# Nanobody variants against a putative pterin-4-alpha-carbinolamine dehydratase

The target is a putative pterin-4-alpha-carbinolamine dehydratase from Archaea.

Target sequence: MSSLEKLASEKSIERKGIPPMTKKEAEPLLQVLHGWTLSDGSIEKEFQFKSYLAGLDFAYSVGKIAEEQDHHPDILIRWRRVKLTLSTHSVKGLSQNDFIVAAKSEVKYRETSPG

Starting nanobody, numbered sequentially rather than by an antibody scheme: QVQLVESGGGLVQPGGSLRLSCAASGFTSPSDRIDTMGWFRQAPGQGLEAVAAILIFLEVAYYADSVKGRFTISRDNSKNTLYLQMNSLRAEDTAVYYCAASKLMHFTTPSEFDYWGQGTLVTVSS

Computed backbone of the complex, before any changes:
């Protein structure tokens, strides 16, 4: 299994009373993700699609992941672009759950857009 | 109960090498699942410093800037043993080295580590 697939196989679990991940802690997880960037205590990526409905299908799939993991990204749909933004409110920054849901979304994107 | 036992410390000259080992045992329950193992060090009169860590499942390593290129963290999954290969040792590497494990993917904050070894002393002097 690739590092991305290993990360995507993890389960998002609520962690209370912990500090947000530091930039040093986020860096190795960002290296596992493709094209994700760090922005003020969140991670984000914009995905491109050949049609508006393909973007909506992807957003719905991400929504199902979010419900299963009880950890929800902000999903912004603008024409054929879908931007996912992940952060963890309870720690006021990043947690490992942000990277887990990002990885699951990345795997879903590759399954539906293999080129 | 999860237990961590370090070994391999000692006295070494500058430029020398040491290999630290950390034997981990007592993983008898799913609640004992560990996501991170790593090494912290404490020089005399100083706080704990994160030296190196490995995200066990992802097999991704982190190194403090002060040790990059000189230290290598590795793990033998079959023996449940963590290693720290320390090369090109310097006087400032003198410290008590602690093996630690966390149920989280955190590795820079000592308070986020659930299990700690007793420490092994590394002295680098001419």
């Amino acid at each position: 299994m690739s590092s991305l697939e290993k990360l995507a196989s993890e389960k998002s679990i609520e962690r209370k009373g912990i500090p947000p991940m530091t930039k040093k802690e986020a860096e190795p997880l960002l290296q596992v993700l493709h094209g994700w960037t760090l922005s003020d205590g969140s991670i984000e990526k914009e995905f491109q699609f050949k049609s508006y409905l393909a973007g909506l299908d992807f957003a719905y799939s991400v929504g199902k992941i979010a419900e299963e993991q009880d950890h929800h990204p902000d999903i912004l749909i603008r024409w054929r672009r879908v931007k996912l933004t992940l952060s963890t409110h309870s720690v006021k920054g990043l947690s490992q759950n942000d990277f887990i849901v990002a990885a699951k979304s990345e795997v879903k994107y590759r399954e539906t857009s293999p080129g | 109960q999860v237990q961590l036992v370090e070994s391999g410390g000692g006295l070494v000259q500058p430029g020398g090498s040491l290999r630290l080992s950390c034997a981990a045992s007592g993983f008898t329950s799913p609640s004992d699942r560990i996501d991170t193992m790593g090494w912290f060090r404490q020089a005399p009169g100083q706080g704990l410093e994160a030296v190196a860590a490995i995200l066990i499942f992802l097999e991704v390593a982190y190194y403090a800037d002060s040790v990059k290129g000189r230290f290598t963290i590795s793990r033998d999954n079959s023996k449940n043993t963590l290693y720290l290969q320390m090369n090109s040792l310097r006087a400032e590497d003198t410290a008590v080295y602690y093996c630690a494990a966390s149920k989280l993917m955190h590795f820079t904050t000592p308070s986020e580590f659930d299990y700690w070894g007793q420490g092994t002393l590394v002295t680098v002097s001419s």

All structures and binding effects here are computed, not measured, and may be mistaken.

## CDR1 and CDR3 around target Glu10 and Glu25

Problem: The binder's Asp35, in CDR1, lies close to the like charge of target Glu10. What does glycine in place of Asp35 do?

Solution: The candidate comes out behind the starting design in the prediction, and its position on the target is uncertain. Glycine removes the charge but may also loosen the backbone. The starting sequence remains the working design.

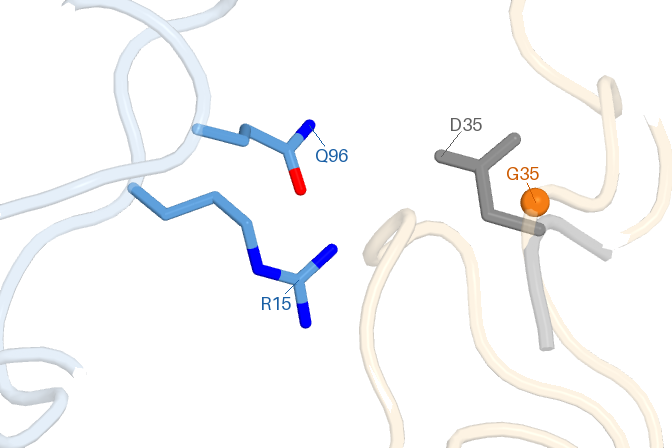
Glycine (orange) in place of Asp35 (gray), with target Arg15 and Gln96 in blue. Here and below, any dashes link polar atoms that lie close in one sampled model; the description keeps to bonds found in a majority of the models.

Problem: In CDR3, Phe107 rests against target Lys24, Glu25 and Pro28, and its backbone hydrogen-bonds to Glu25. How does leucine in place of Phe107 fare?

Solution: It scores about level and is not adopted. Leucine keeps the Glu25 and Pro28 interactions but not Lys24. Binder Thr109 gains hydrogen bonds to target Glu25 while binder Met105 leaves target Leu29, so gains and losses may cancel.

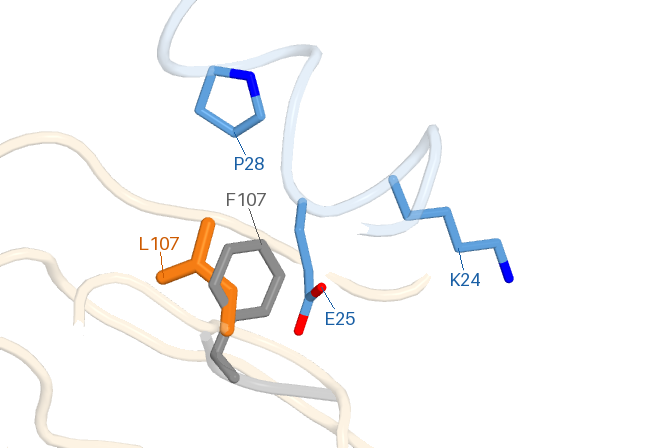
Leucine in place of Phe107, beside target Lys24, Glu25 and Pro28.

Problem: Binder Arg33 forms a salt bridge with target Glu10, and binder Phe107 lies against target Glu25. What follows from lysine in place of Arg33 plus glutamate in place of Phe107?

Solution: A large predicted loss follows, with no reliable bound arrangement. The new glutamate may repel target Glu25, but the effects of the two mutations cannot be separated.

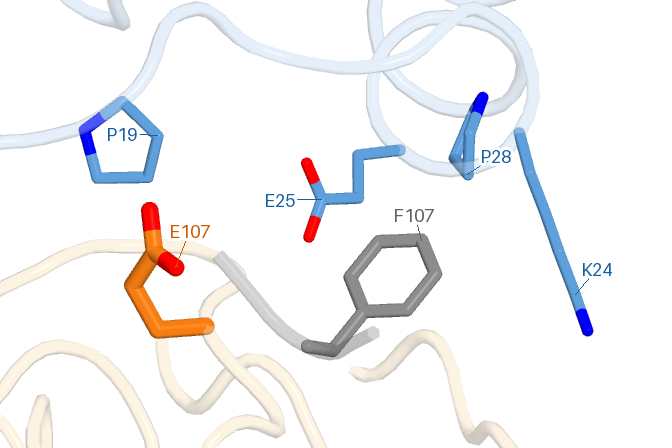
Glutamate in place of Phe107, with target Pro19, Lys24, Glu25 and Pro28.

Problem: Met105 of CDR3 nestles among target Leu7, Glu10, Leu29 and Gln96, with a backbone hydrogen bond to Gln96. What is the effect of asparagine in place of Met105?

Solution: It is predicted to impair binding severely, and the nanobody cannot be placed with confidence. A short, polar amide probably cannot fill the partly hydrophobic pocket that methionine reaches into.

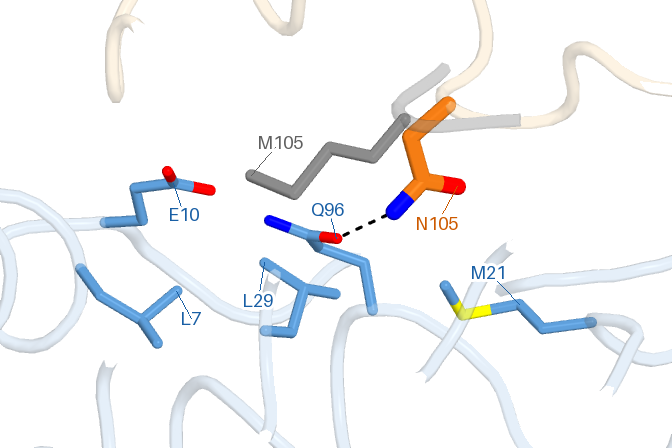
Asparagine in place of Met105, among target Leu7, Glu10, Met21, Leu29 and Gln96.

Problem: Next to the pocket-filling Met105, binder His106 touches target Pro19, Met21 and Glu25 and hydrogen-bonds to Glu25. How do threonine in place of Met105 and methionine in place of His106 perform together?

Solution: The pair scores far below the working design and yields no dependable model of the complex. Shortening residue 105 may again underfill the pocket, though losing histidine could also contribute.

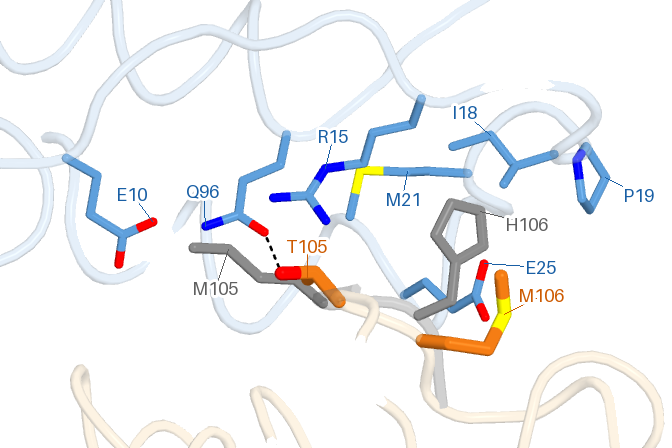
Threonine in place of Met105 and methionine in place of His106, near target Glu10, Pro19, Met21, Glu25 and Gln96.

Problem: The ring of binder Phe107 covers target Lys24, Glu25 and Pro28. What happens with the small, polar asparagine in place of Phe107?

Solution: The prediction is essentially unchanged, and phenylalanine stays. Asparagine touches target Glu25 and hydrogen-bonds to its backbone, while binder Thr109 also gains hydrogen bonds to that residue. These polar contacts may offset the lost packing.

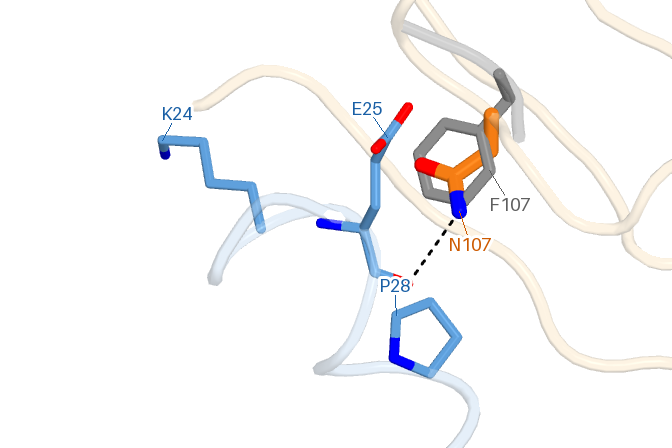
Asparagine in place of Phe107, beside target Lys24, Glu25 and Pro28.

Problem: The same ring contacts both a positive and a negative target residue, Lys24 and Glu25. Where does lysine in place of Phe107 rank?

Solution: It comes out far behind in the prediction, without a trustworthy set of contacts. Since leucine and asparagine are both tolerated, charge is the likely difficulty, perhaps through repulsion from target Lys24 or the cost of shedding water.

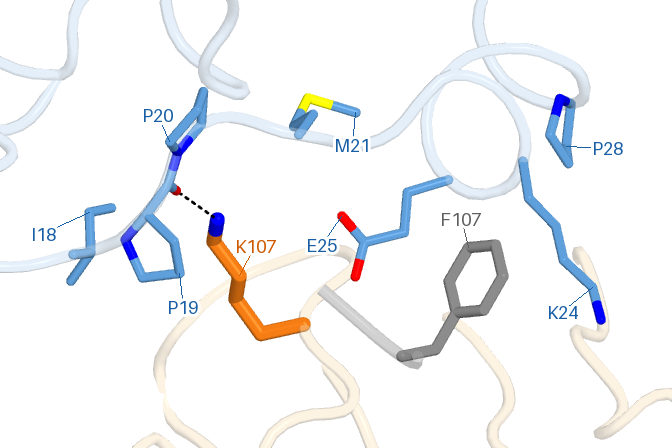
Lysine in place of Phe107, with target residues including Met21, Lys24, Glu25 and Pro28.

## CDR3 along target Pro19 and Glu25

Problem: Glu112 of CDR3 leans on Ile18 and Pro19 in a target loop. What does alanine in place of Glu112 bring?

Solution: It brings a large predicted gain and enters the working design. Alanine touches only target Pro19. Binder His106 now hydrogen-bonds to that proline's backbone, and binder Thr109 touches the proline and makes a backbone hydrogen bond to target Glu25. Binder Asp35, Met105 and Phe107 are no longer close to target Glu10, Leu29 and Lys24, respectively. Removing a long, charged side chain from a nonpolar patch plausibly lets CDR3 settle against the loop.

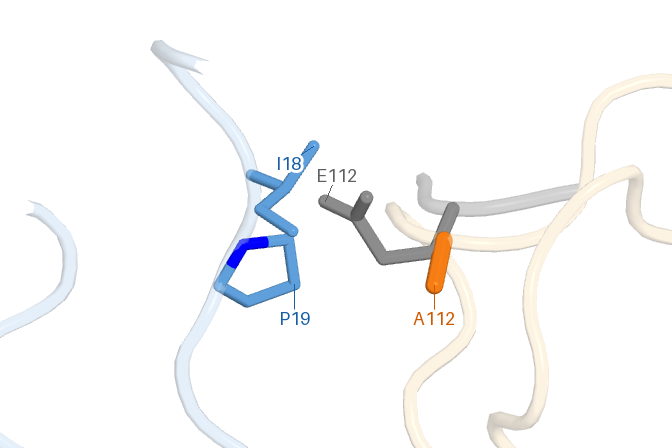
Alanine in place of Glu112, next to target Ile18 and Pro19.

Problem: Binder His106 now contacts target Pro19, Met21 and Glu25, and binder Phe107 contacts target Glu25 and Pro28. What results from lysine in place of His106 with leucine in place of Phe107?

Solution: The combination is predicted to destabilize the complex greatly. Lysine forms a salt bridge with target Glu25, touches Ile18 and bonds to the Pro19 and Pro20 backbones, but no longer packs against Pro19 or Met21. Leucine preserves the ring's contacts, while binder Ala112 leaves target Pro19. Histidine's snug fit may matter more than added polar bonds, although this pair alone cannot establish that.

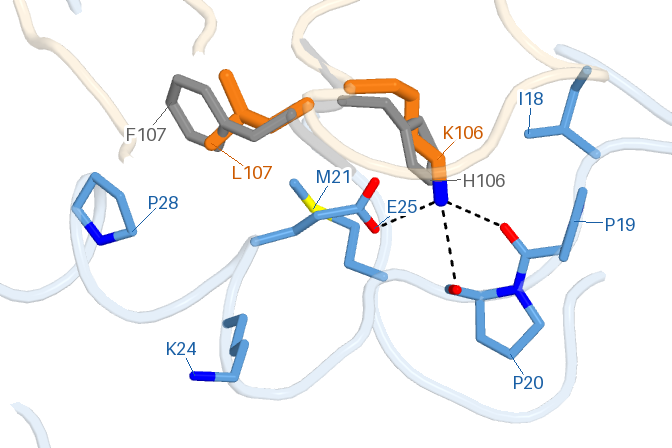
Lysine in place of His106 and leucine in place of Phe107, with target Ile18 through Met21, Glu25 and Pro28.

Problem: Binder Thr109 touches target Pro19 and hydrogen-bonds to Glu25 through both backbone and side chain. How does leucine in place of Thr109 compare?

Solution: It scores far below the working design. Leucine still reaches target Pro19, but the hydrogen bonds disappear, and binder Met105 and Ala112 lose target Glu10 and Pro19, respectively. Threonine's hydroxyl probably helps anchor CDR3.

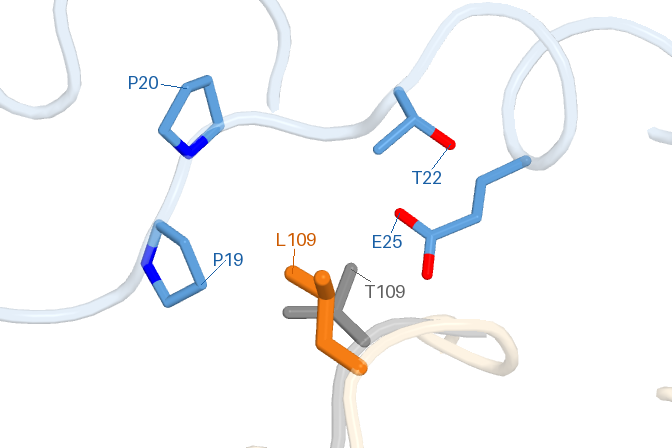
Leucine in place of Thr109, near target Pro19, Pro20, Thr22 and Glu25.

Problem: With Ala112 in the binder, Phe107 sits against target Glu25 and Pro28. What does leucine in place of Phe107 do by itself in this setting?

Solution: It is predicted to improve binding and is carried forward. Local contacts persist, though binder His106 loses its hydrogen bond to target Glu25. In CDR2, Leu55 reaches target Leu29, and Phe57 gains packing and a backbone hydrogen bond with target Lys6. The smaller residue may let CDR2 approach in this background. The result also points to lysine at binder position 106 as the cause of the earlier pair's loss.

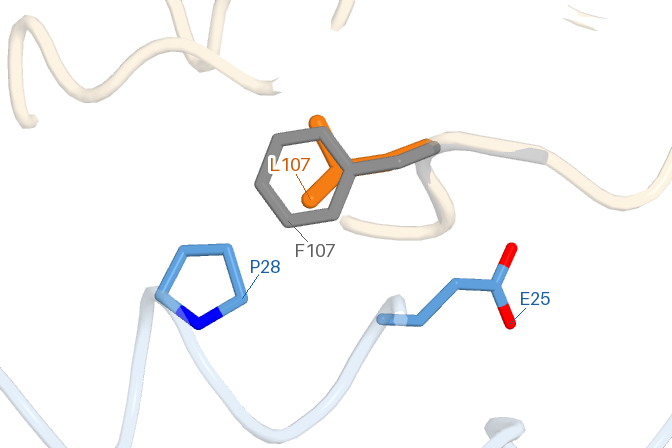
Leucine in place of Phe107, beside target Glu25 and Pro28.

## CDR2 against the target helices

Problem: Binder Phe57 lies against target Lys6 and Glu10, and binder Tyr62 against target Lys24. What comes of tyrosine in place of Phe57 together with isoleucine in place of Tyr62?

Solution: The result is a predicted loss. Tyr57 keeps the backbone hydrogen bond to target Lys6 but loses the ring's packing, and binder Leu55 leaves target Leu29. Ile62 adds target Pro28, and binder Tyr63 and His106 gain hydrogen bonds to target Lys24 and Glu25, respectively. The lost packing may outweigh these additions, but neither mutation can be singled out.

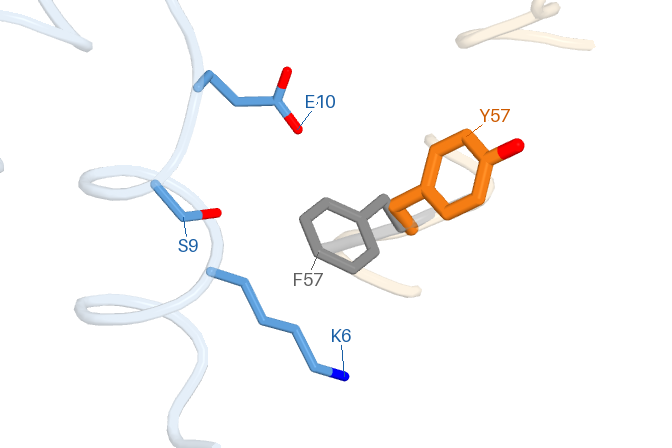
Tyrosine in place of Phe57, with target Lys6, Ser9 and Glu10.

Problem: Binder Leu55 touches target Leu29, whereas binder Ala61 has no consistent partner. How does a candidate with isoleucine in place of Leu55 and threonine in place of Ala61 fare?

Solution: It comes out ahead in the prediction and becomes the working design. Isoleucine retains target Leu29, and threonine only grazes target Pro28. Binder Leu58 gains packing with target Ser3 and Lys6. Meanwhile, target Lys6 loses its hydrogen bond to binder Phe57 and its salt bridge to binder Glu59, and binder Met105 leaves target Glu10. CDR2 may sit more favorably, through either mutation or both.

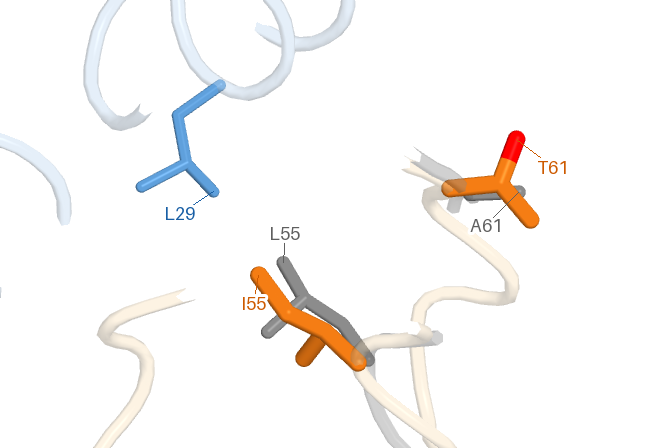
Isoleucine in place of Leu55 and threonine in place of Ala61, with target Leu29.

## Around the rim of the interface

Problem: Binder Thr109 still touches target Pro19 and offers its hydroxyl to Glu25. What happens with another polar residue, asparagine, in place of Thr109?

Solution: This mutation is predicted to impair binding. Residue 109 keeps only its backbone hydrogen bond to target Glu25. Binder His106 gains interactions with target Pro19 and Glu25, but binder Tyr62 and Ala112 lose target Lys24 and Pro19. Polarity alone seems insufficient without threonine's geometry.

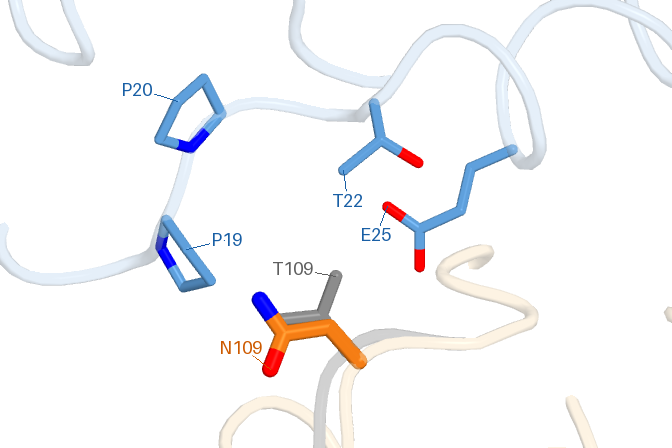
Asparagine in place of Thr109, near target Pro19, Pro20, Thr22 and Glu25.

Problem: Leu58 of CDR2 contacts target Ser3, Lys6 and Leu7, with a backbone hydrogen bond to Ser3. Where does isoleucine in place of Leu58 rank?

Solution: The prediction is roughly a tie, so leucine stays. Isoleucine reproduces those contacts, and binder Phe57 adds target Leu7. This helix surface appears to accept either branching pattern.

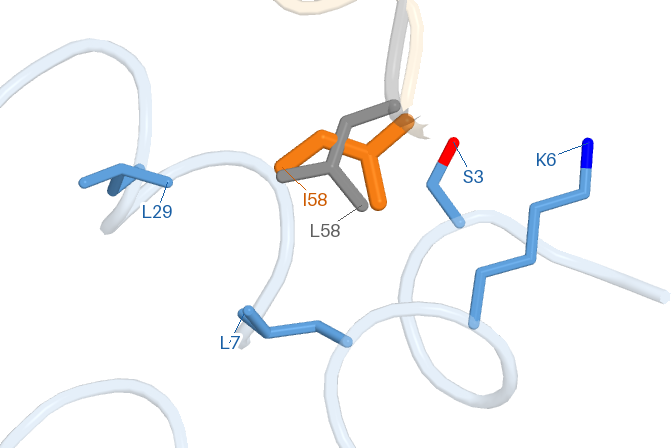
Isoleucine in place of Leu58, with target Ser3, Lys6, Leu7 and Leu29.

Problem: Binder Arg33 pairs with target Glu10, and binder Leu104 rests on target Arg15 and Ile18. What is the effect of asparagine in place of Arg33 plus tyrosine in place of Leu104?

Solution: The candidate scores below the working design. Tyrosine keeps leucine's partners, while asparagine makes no lasting contact. The missing salt bridge is a plausible cause, though tyrosine's bulk cannot be excluded.

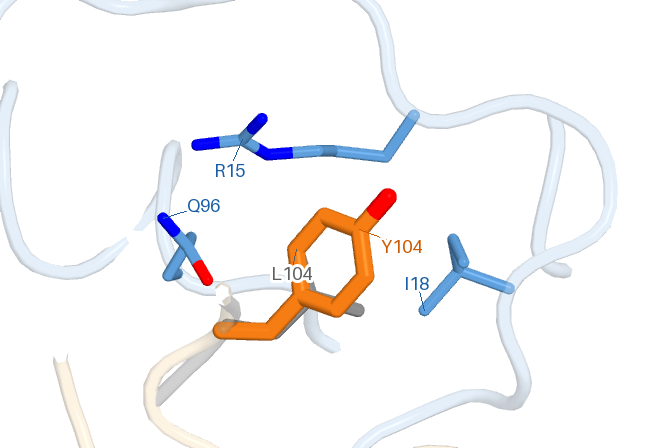
Tyrosine in place of Leu104, with target Arg15, Ile18 and Gln96.

Problem: In the binder now carrying Ile55, Thr61 and Leu107, Thr109 spans target Pro19 and Glu25. How does leucine in place of Thr109 perform here?

Solution: It is again predicted to destabilize the complex, though less sharply. Leucine touches target Pro19, Thr22 and Glu25 and keeps the backbone hydrogen bond. Binder His106 gains contacts, but binder Leu104 and Ala112 lose target Ile18 and Pro19. Every replacement tried at position 109 forfeits the side-chain bond to target Glu25, which extra packing apparently cannot repay.

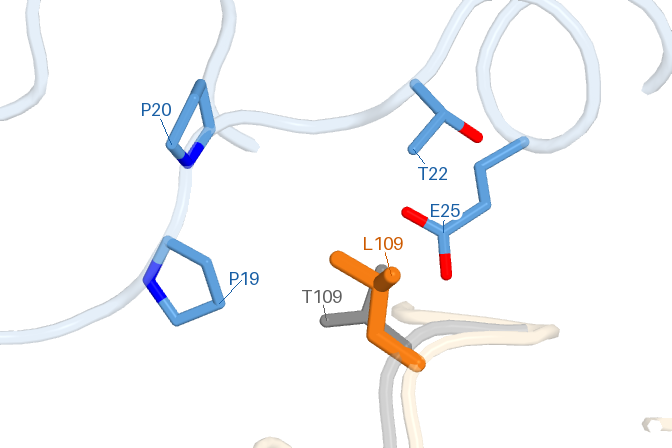
Leucine in place of Thr109, alongside target Pro19, Pro20, Thr22 and Glu25.

Problem: Ile55 of CDR2 touches target Leu29. What does the shorter valine in place of Ile55 do?

Solution: It scores about the same, and isoleucine is retained. Valine has no persistent target contact, suggesting that touching Leu29 from this position contributes little.

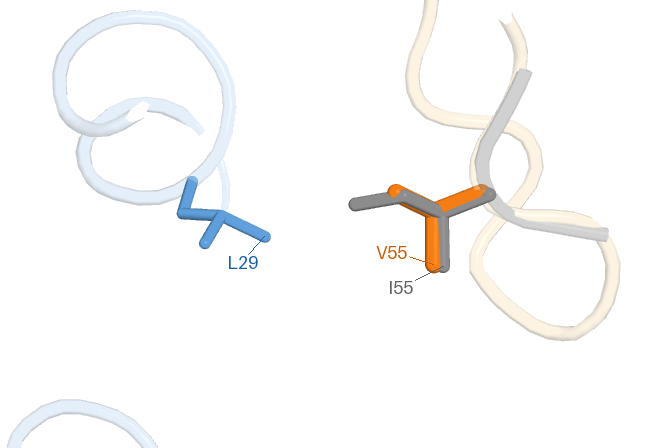
Valine in place of Ile55, with target Leu29.

## The whole interface

The best design overall carries isoleucine in place of Leu55, threonine in place of Ala61, leucine in place of Phe107 and alanine in place of Glu112. It comes out far ahead of the start in the prediction, with a confidently modelled interface.

Final sequence: QVQLVESGGGLVQPGGSLRLSCAASGFTSPSDRIDTMGWFRQAPGQGLEAVAAIIIFLEVTYYADSVKGRFTISRDNSKNTLYLQMNSLRAEDTAVYYCAASKLMHLTTPSAFDYWGQGTLVTVSS

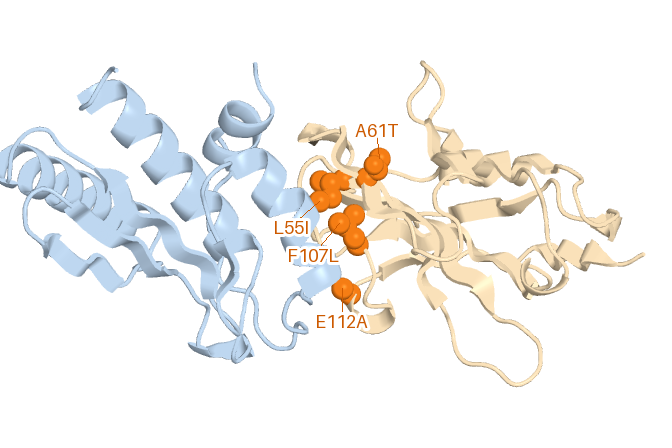
The final complex, with the target pale blue, the binder pale orange and side chains that differ from the start as orange spheres.

The predictions favor an interface carried by CDR3. Binder Met105 supplies a long, nonpolar side chain between target Leu7 and Gln96, and binder His106 fits a ring against target Met21 and Glu25. Target Glu25 gathers hydrogen bonds from the backbone of binder residues 107 to 109 and the hydroxyls of Thr108 and Thr109. Binder position 112 does much better with alanine than glutamate beside target Pro19. Position 107 suits an uncharged residue, with leucine ahead of phenylalanine once Ala112 is present.

Around this core, the favored design lays hydrophobic CDR2 residues on the target helices: Phe57 and Leu58 near target Lys6, Val60 on target Pro28 and Tyr62 on target Lys24. Similar aliphatic residues are tolerated at binder positions 55 and 58. Binder Arg33 keeps its salt bridge to target Glu10, although its value is never tested alone.

The predictions disfavor short polar residues at binder position 105, lysine at 106, charge at 107, replacement of Thr109 and glycine at 35. A design that gains contacts can still score lower when it gives up the close fit of CDR3.